# A minibinder on the helical surface of an HD domain-containing protein

The binder covers a mostly helical patch of its target, an HD domain-containing protein, where aromatic and other nonpolar side chains lie among acidic ones. Helices 1 and 3 of the 81-residue binder make the contacts.

Target sequence: MTRDLLRRALTDPGPRPLPGPAADLLTSLDAPPRLAAHLRLVHEVAARLTDWLALAHPAAGFDRTAVLFGAATHDIGKTEHVEELSGPGSRHEQAGYELLLTFGVPEEFARFARTHGDWTQPDIGFADLVVSLADKVWKAKRVPELEQLVVDHLAALGQPPWQVFLDLDEELTRIGADADERLAFQNRYPVD

Starting binder sequence: SEEDEREAEEARAFARRMAKRVRDALEELPDEVEARNAVFREILGETEEFIAKNDFVSPGARAYRYWLERVISYLKEELRK

In silico complex, binder last:
């Protein structure tokens, strides 16, 4: 029953499928079905953001495969801190990072688990910001200081900051328009 | 907090409106410099007034104040040309 619900969360139609390695990790950990659903939704938003970036800001350099894997696994530490799936806390961040390293995931792919909730660390790169941004806007949450960091990186490529701001704000608004639909998908699956 | 979120959303809405008006003026009046500058002066005045009337206490509101200051800087440079 629980294994069937996890399989459905990973494969039911709607959101983009997770990268195979990420889905395999969640299966091996017997992850809560709602966690799997959540990760699919953030991964889909990350895919949309990175597609948009490729068109609007092709000079922005980052590893798209790493961003998509990072979005797909950023909350994996909630398999060890299930209470944080529906409640407050950040223990899953370090726990998820360490868990991914234990499975042999390289630093550049595992780092998003520890960085997604704290973009003020000294070692934050643009790829980290993109994962953090996807993790906010999938439910239409706006975090102006995070968005400012993204705009600053993009404006350094040569466009006026107000234009970068407006273009990003419009795309995030379009993404946010589907938040209720994404929340409805996530809510089909139990925390267990 | 709810107050912080309301303050930030008001600032965001204003910043978005001002940036859209700059974009529209550039697209609609590309060769009509004096007409475009008249629009830029209106945007500049409204933006300076909004900044003067608000405290921008929350971190989110302060982020949008930063953007409003960038709009002001852009407009002042364009008006000097």
């Amino acid at each position: 029953m629980t294994r069937d619900l996890l399989r459905r969360a990973l494969t039911d139609p709607g959101p983009r499928p997770l990268p195979g390695p990420a889905a395999d990790l969640l299966t091996s950990l017997d992850a809560p079905p709602r966690l799997a659903a959540h990760l699919r939704l953030v991964h889909e938003v990350a895919a949309r953001l990175t597609d948009w970036l490729a068109l609007a800001h092709p000079a922005a350099g980052f590893d798209r495969t790493a961003v998509l894997f990072g979005a797909a696994t950023h909350d994996i530490g909630k398999t060890e801190h299930v209470e944080e799936l529906s409640g407050p806390g950040s223990r899953h961040e370090q726990a998820g990072y360490e868990l991914l390293l234990t499975f042999g995931v390289p630093e550049e792919f595992a780092r998003f688990a520890r960085t997604h909730g704290d973009w003020t660390q000294p070692d934050i790169g643009f790829a980290d910001l993109v994962v953090s941004l996807a993790d906010k806007v999938w439910k239409a949450k706006r975090v102006p200081e995070l968005e400012q960091l993204v705009v600053d990186h993009l404006a350094a490529l040569g466009q006026p900051p107000w234009q970068v701001f407006l273009d990003l704000d419009e795309e995030l608004t379009r993404i946010g328009a589907d938040a209720d639909e994404r929340l409805a998908f996530q809510n089909r699956y139990p925390v267990d | 907090s709810e107050e912080d979120e309301r303050e930030a959303e008001e600032a965001r809405a204003f910043a978005r409106r001002m940036a859209k008006r700059v974009r529209d003026a550039l697209e609609e009046l590309p060769d009509e410099v004096e007409a475009r500058n008249a629009v830029f002066r209106e945007i500049l005045g409204e933006t300076e007034e909004f900044i003067a009337k608000n405290d921008f206490v929350s971190p989110g509101a302060r982020a949008y104040r930063y953007w409003l200051e960038r709009v002001i800087s852009y407009l002042k440079e364009e008006l000097r040309k």

The structures and changes in binding described here come from computation rather than measurement. Each variant is compared with the working design, the best one so far, and a substitution is carried forward only where stated. Residues with two-digit numbers are the binder's, and those with three digits are the target's.

## The two contact helices

Problem: Predict the direction in which Ala63Gln, in helix 3, shifts affinity for the target.

Solution: Downward; predicted affinity drops. Alanine rests against target Pro144, and glutamine also reaches Glu145 and Gln148. Confining a long, polar side chain may cost more than these contacts return.

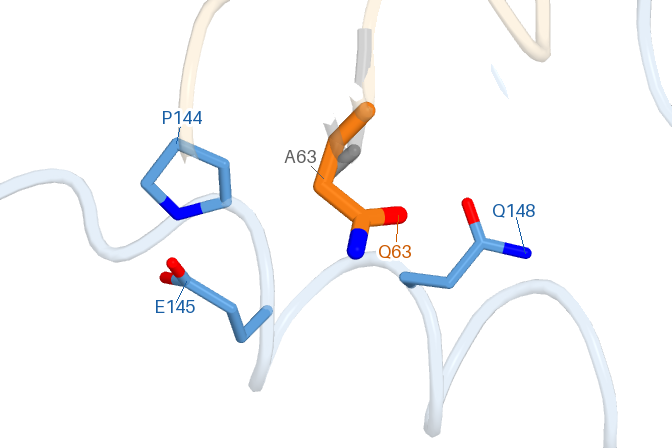
Ala63Gln beside target Pro144, Glu145 and Gln148, with the old side chain gray, the new one orange and target residues blue. Here and below, any dashes link polar atoms that lie close in one sampled model; some don't hold up in repeat predictions, and the text doesn't count them.

Problem: With Ala19Lys in helix 1, would the binder hold the target more firmly?

Solution: No, less firmly, the model suggests. Lysine keeps alanine's contact with target Leu166 and adds Trp162, plus salt bridges to Asp167 and Glu170. However, the binder shifts, separating its Arg12 from Asp169 and its Ala15 from Phe165, which probably outweighs the gains.

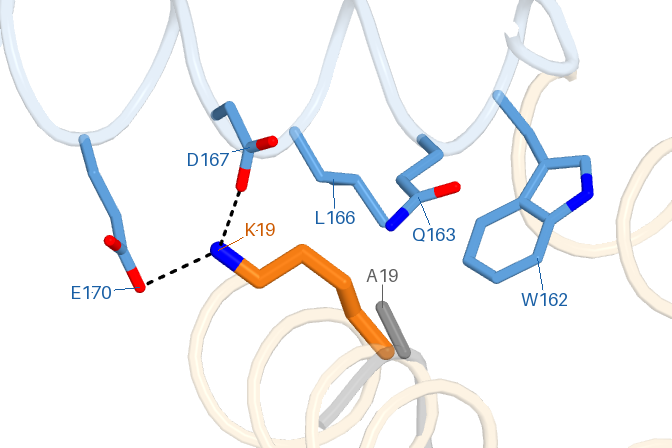
Ala19Lys near target Trp162, Leu166, Asp167 and Glu170, with the old binder superimposed on the new pose.

Problem: Would the binder bind better or worse after Tyr66Lys in helix 3?

Solution: Neither; predicted binding is similar. Tyrosine lies against target Gln148, whereas lysine finds no lasting partner, so that contact seems dispensable here.

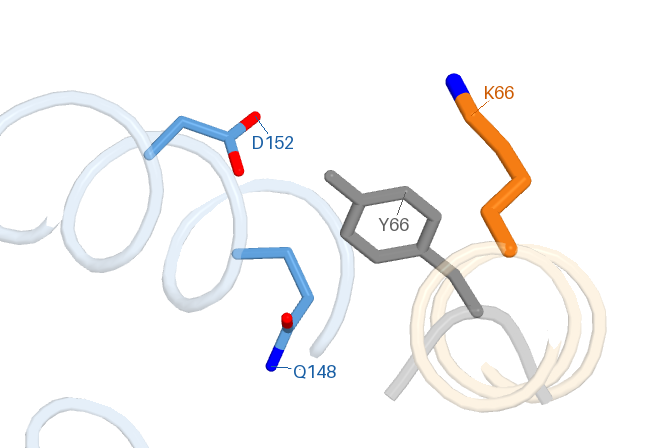
Tyr66Lys with target Gln148 and Asp152.

Problem: True or false: Arg12Lys, in helix 1, weakens binding.

Solution: True, binding is predicted to weaken. Arginine forms a salt bridge with target Asp169 and a hydrogen bond with Thr173. Lysine loses both while remaining near the positive Arg142, suggesting that arginine's reach and branched tip matter beyond its charge.

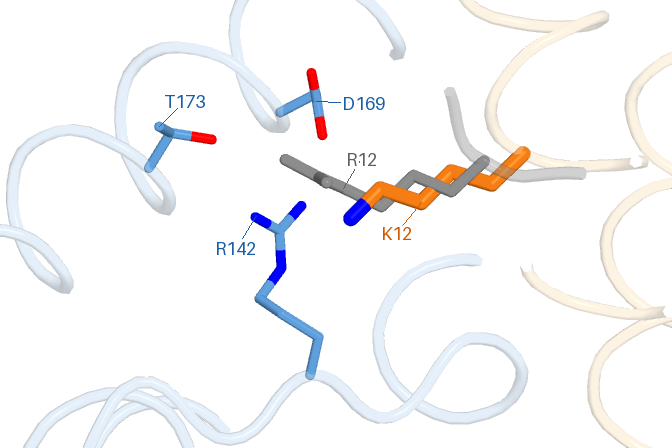
Arg12Lys with target Arg142, Asp169 and Thr173.

## Binder position 60 and the face of helix 1

Problem: Which way does Gly60Leu, in helix 3, move affinity?

Solution: Sharply downward, by prediction. Glycine only grazes target Pro144 and Glu145, and there may be no room for leucine. The variant cannot be placed reliably on the target, so its contacts are unknown.

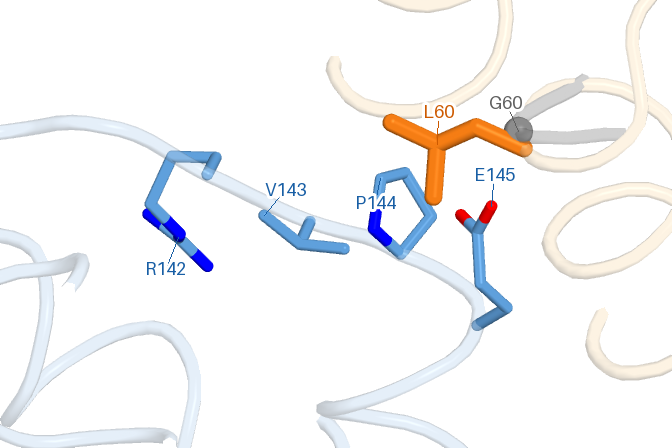
Gly60Leu overlaid on the earlier design's pose, beside target Arg142, Val143, Pro144 and Glu145.

Problem: Would Ala15Val, in helix 1, give a firmer hold?

Solution: No, the modelled hold is about as firm as before. Both side chains touch target Phe165, and valine's extra bulk finds no new partner.

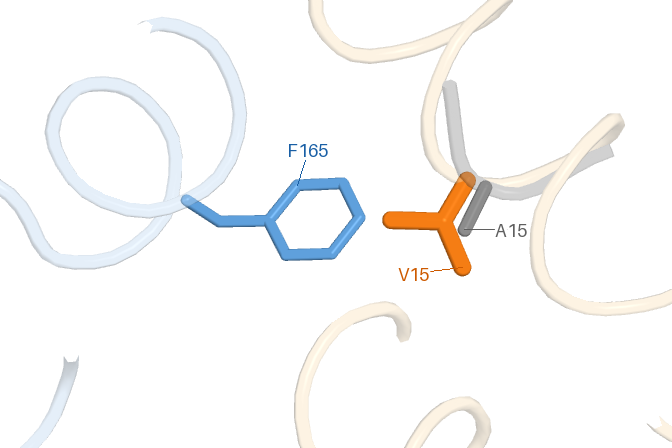
Ala15Val beside target Phe165.

Problem: Is binding better or worse after Arg12Glu in helix 1?

Solution: Far worse, according to the prediction. No trustworthy arrangement of the complex emerges. A plausible cause is that glutamate turns the attraction to target Asp169 into repulsion.

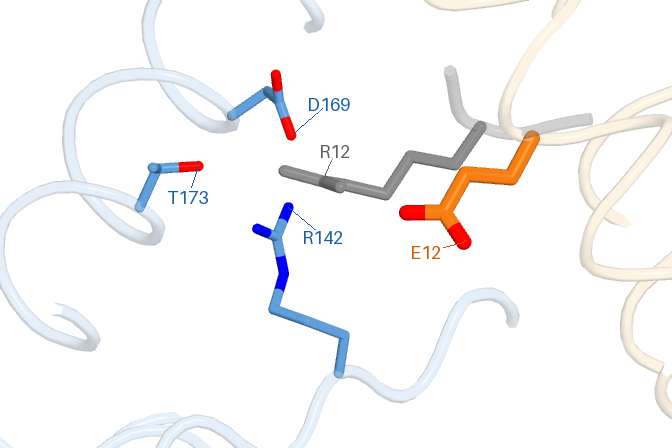
Arg12Glu with target Arg142, Asp169 and Thr173.

Problem: True or false: Lys20Trp, in helix 1, makes a weaker binder.

Solution: True, it is expected to be weaker. Tryptophan leans on target Leu166 just as lysine does, so the contacts do not explain the decline.

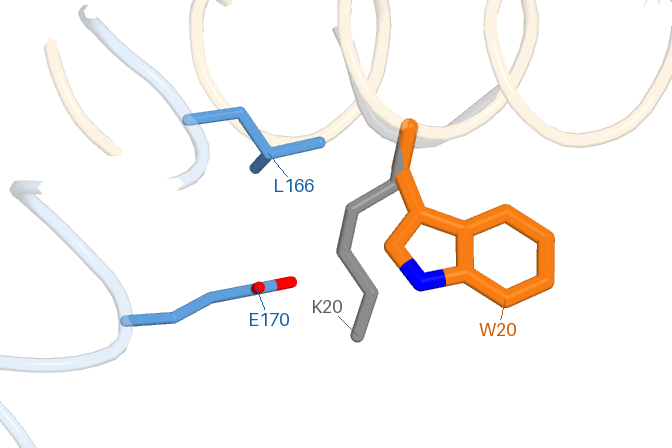
Lys20Trp near target Leu166 and Glu170.

Problem: Predict how Gly60Ile, in helix 3, shifts affinity.

Solution: Downward; computed affinity falls steeply. Isoleucine presses against target Pro144, which glycine merely brushes. Together with the leucine variant, this suggests that the close approach of helix 3 leaves little space for a side chain.

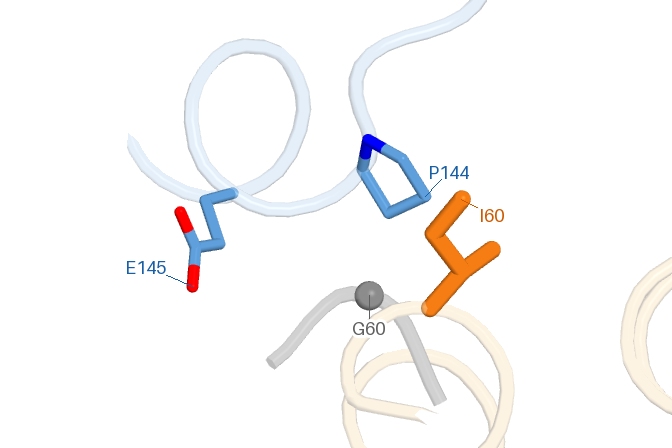
Gly60Ile beside target Pro144 and Glu145.

Problem: With Arg16Glu in helix 1, would the binder grip more firmly?

Solution: No, far less firmly in the model. Arginine's salt bridge to target Asp169 gives way to two neighbouring negative charges, which probably repel.

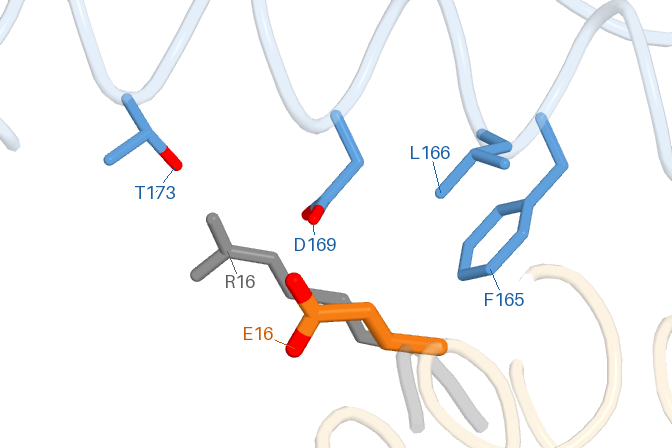
Arg16Glu with target Phe165, Leu166, Asp169 and Thr173.

Problem: Would the binder fare better or worse with Arg23Met in helix 1?

Solution: Much worse, in predicted binding. Methionine keeps arginine's contacts with target Trp162 and Leu166 and adds Gln163, but the salt bridge to Glu170 disappears. Binder Trp67 also loses touch with Gln148, so the cause is hard to isolate.

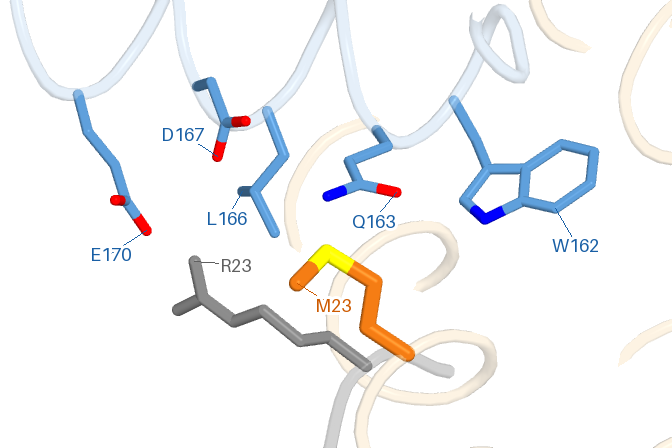
Arg23Met among target Trp162, Gln163, Leu166 and Glu170.

## The middle of helix 3 and the outside of helix 1

Problem: True or false: Arg70Ser, in helix 3, weakens binding.

Solution: False, predicted binding strengthens. Arginine lies against target Pro161, whereas serine makes a hydrogen bond to the backbone of Trp162. A short side chain gives up little freedom in forming such a bond, which may explain the gain. Arg70Ser joins the working design.

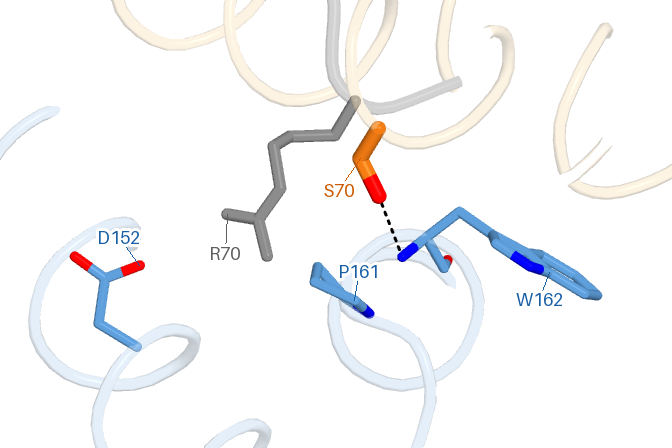
Arg70Ser with target Asp152, Pro161 and Trp162.

Problem: In which direction does Ala13Glu, in helix 1, shift affinity?

Solution: Neither; computed affinity is essentially unchanged. Neither alanine nor glutamate makes a persistent contact with the target, so the new charge is probably too distant to matter.

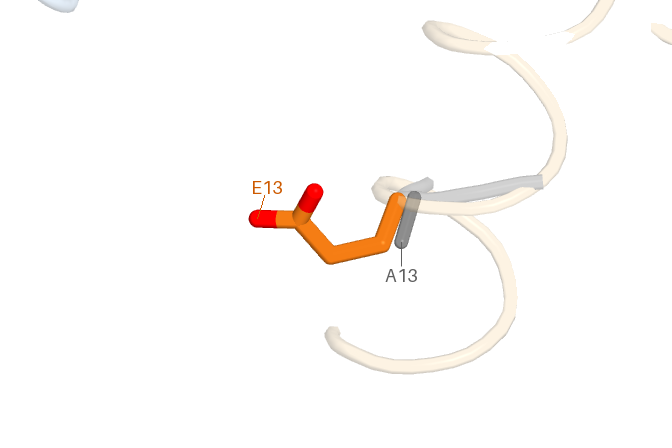
Ala13Glu, with no target residue close enough to draw.

Problem: Would Ala63Val, in helix 3, make the binder hold on more firmly?

Solution: Yes, a firmer hold is predicted. Valine extends alanine's contact with target Pro144 to Glu145 and Gln148. Glutamine reaches the same residues yet fares worse, so valine's compact, nonpolar shape is the likely advantage. The working design now carries Arg70Ser+Ala63Val.

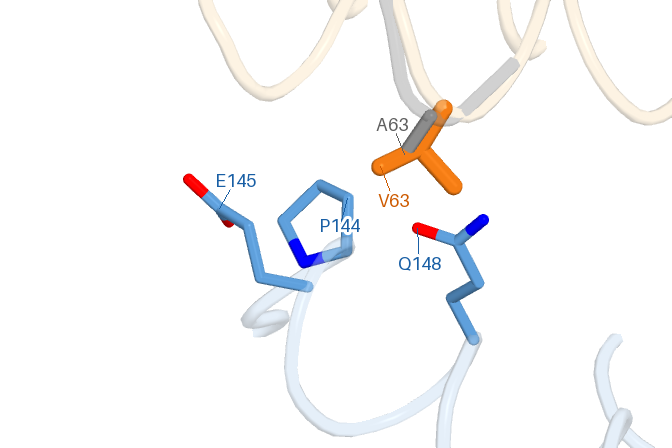
Ala63Val beside target Pro144, Glu145 and Gln148.

Problem: Does the binder bind better or worse after Trp67Tyr in helix 3?

Solution: Better, the model indicates. Tyrosine keeps tryptophan's contacts with target Val151 and Phe165 but gives up Gln148 and Pro161. The smaller ring may let its neighbour settle, since binder Tyr66 now touches Pro161 and hydrogen-bonds to Asp152. Trp67Tyr is carried forward too.

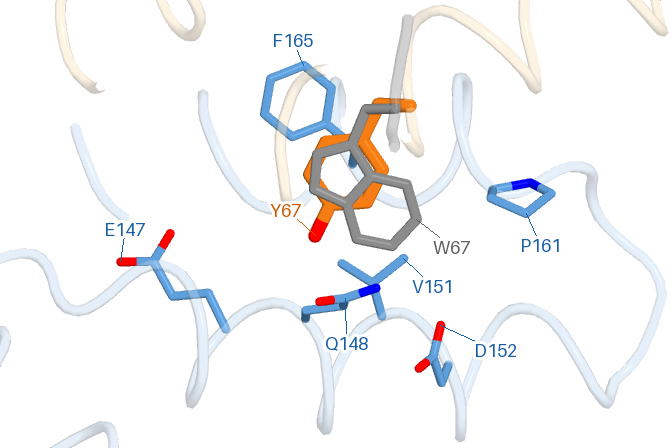
Trp67Tyr among target Gln148, Val151, Asp152, Pro161 and Phe165.

## Around target Trp162 and Leu166

Problem: True or false: Lys20Asp, in helix 1, makes a weaker binder.

Solution: False; predicted binding barely shifts. Aspartate loses lysine's contact with target Leu166 and sits near the negative Glu170. Binder Arg16 gains contacts with Phe165, Leu166 and Glu170, which may compensate.

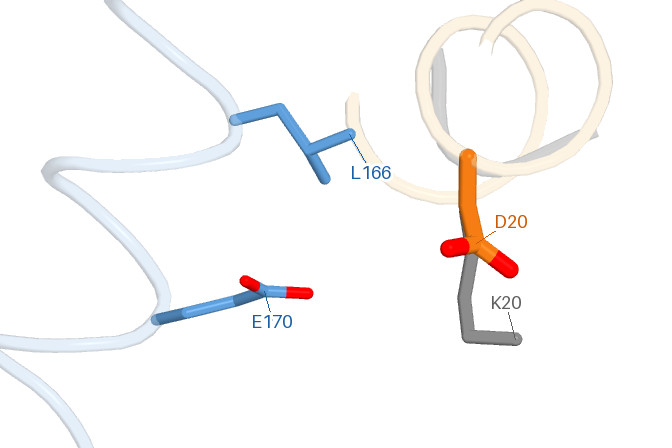
Lys20Asp near target Leu166 and Glu170.

Problem: Predict which way Tyr74Phe, in helix 3, moves affinity.

Solution: Neither way; expected affinity stays similar. Phenylalanine loses tyrosine's contact with target Pro160 but remains against Trp162, suggesting that the hydroxyl adds little.

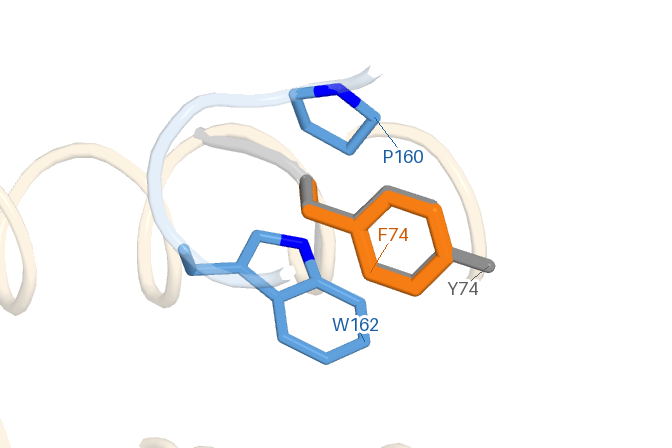
Tyr74Phe beside target Pro160 and Trp162.

Problem: With Arg23Glu in helix 1, would the hold be firmer?

Solution: No, it is predicted to be about as firm. Glutamate still touches target Leu166, but arginine's salt bridges to Asp167 and Glu170 become pairs of like charges. The contacts do not explain this tolerance. Methionine fares far worse in an earlier working design, but these salt bridges cannot be called essential.

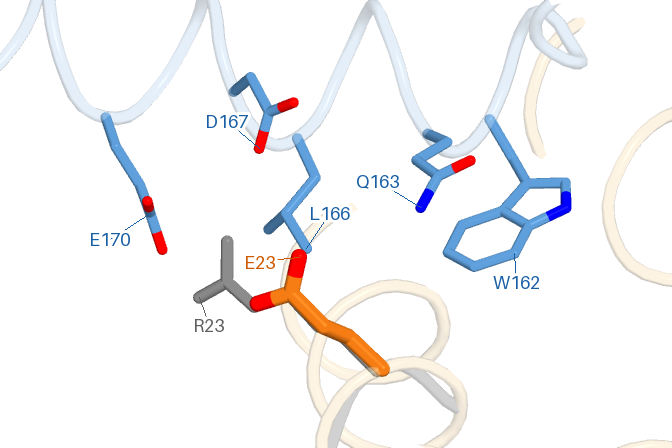
Arg23Glu among target Trp162, Leu166, Asp167 and Glu170.

## The whole interface

The best design overall carries Ala63Val+Trp67Tyr+Arg70Ser. It is predicted to bind far better than the start, and its interface is modelled with confidence.

Final binder sequence: SEEDEREAEEARAFARRMAKRVRDALEELPDEVEARNAVFREILGETEEFIAKNDFVSPGARVYRYYLESVISYLKEELRK

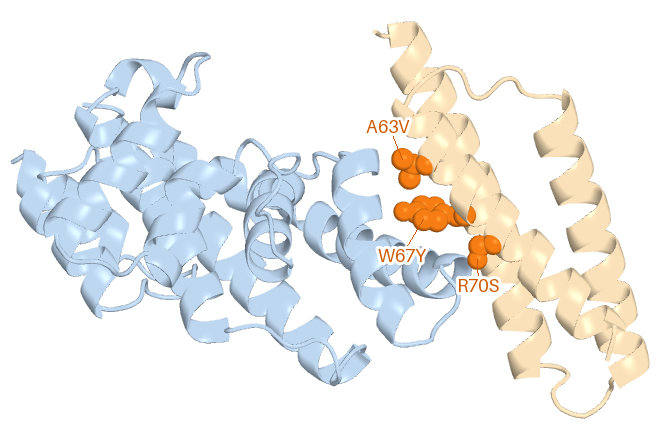
The final complex, with the target pale blue, the binder pale orange and side chains that differ from the start as orange spheres.

On binder helix 1, the predictions favor arginines at 12 and 16, facing target Asp169 and Thr173, and small nonpolar residues against Trp162, Phe165 and Leu166: alanine or valine at 15 and alanine at 19. On helix 3, they favor glycine at 60, compact valine at 63 against Pro144, tyrosine at 67 over Val151 and Phe165, and serine at 70 to bond with the backbone of Trp162. Positions 13, 66 and 74 tolerate the substitutions tried, and 20 and 23 accept a reversed charge in the final design.

The predictions argue most strongly against bulk at 60, glutamate at 12 or 16, and methionine at 23. They also disfavor lysine at 12 or 19, tryptophan at 20 and glutamine at 63.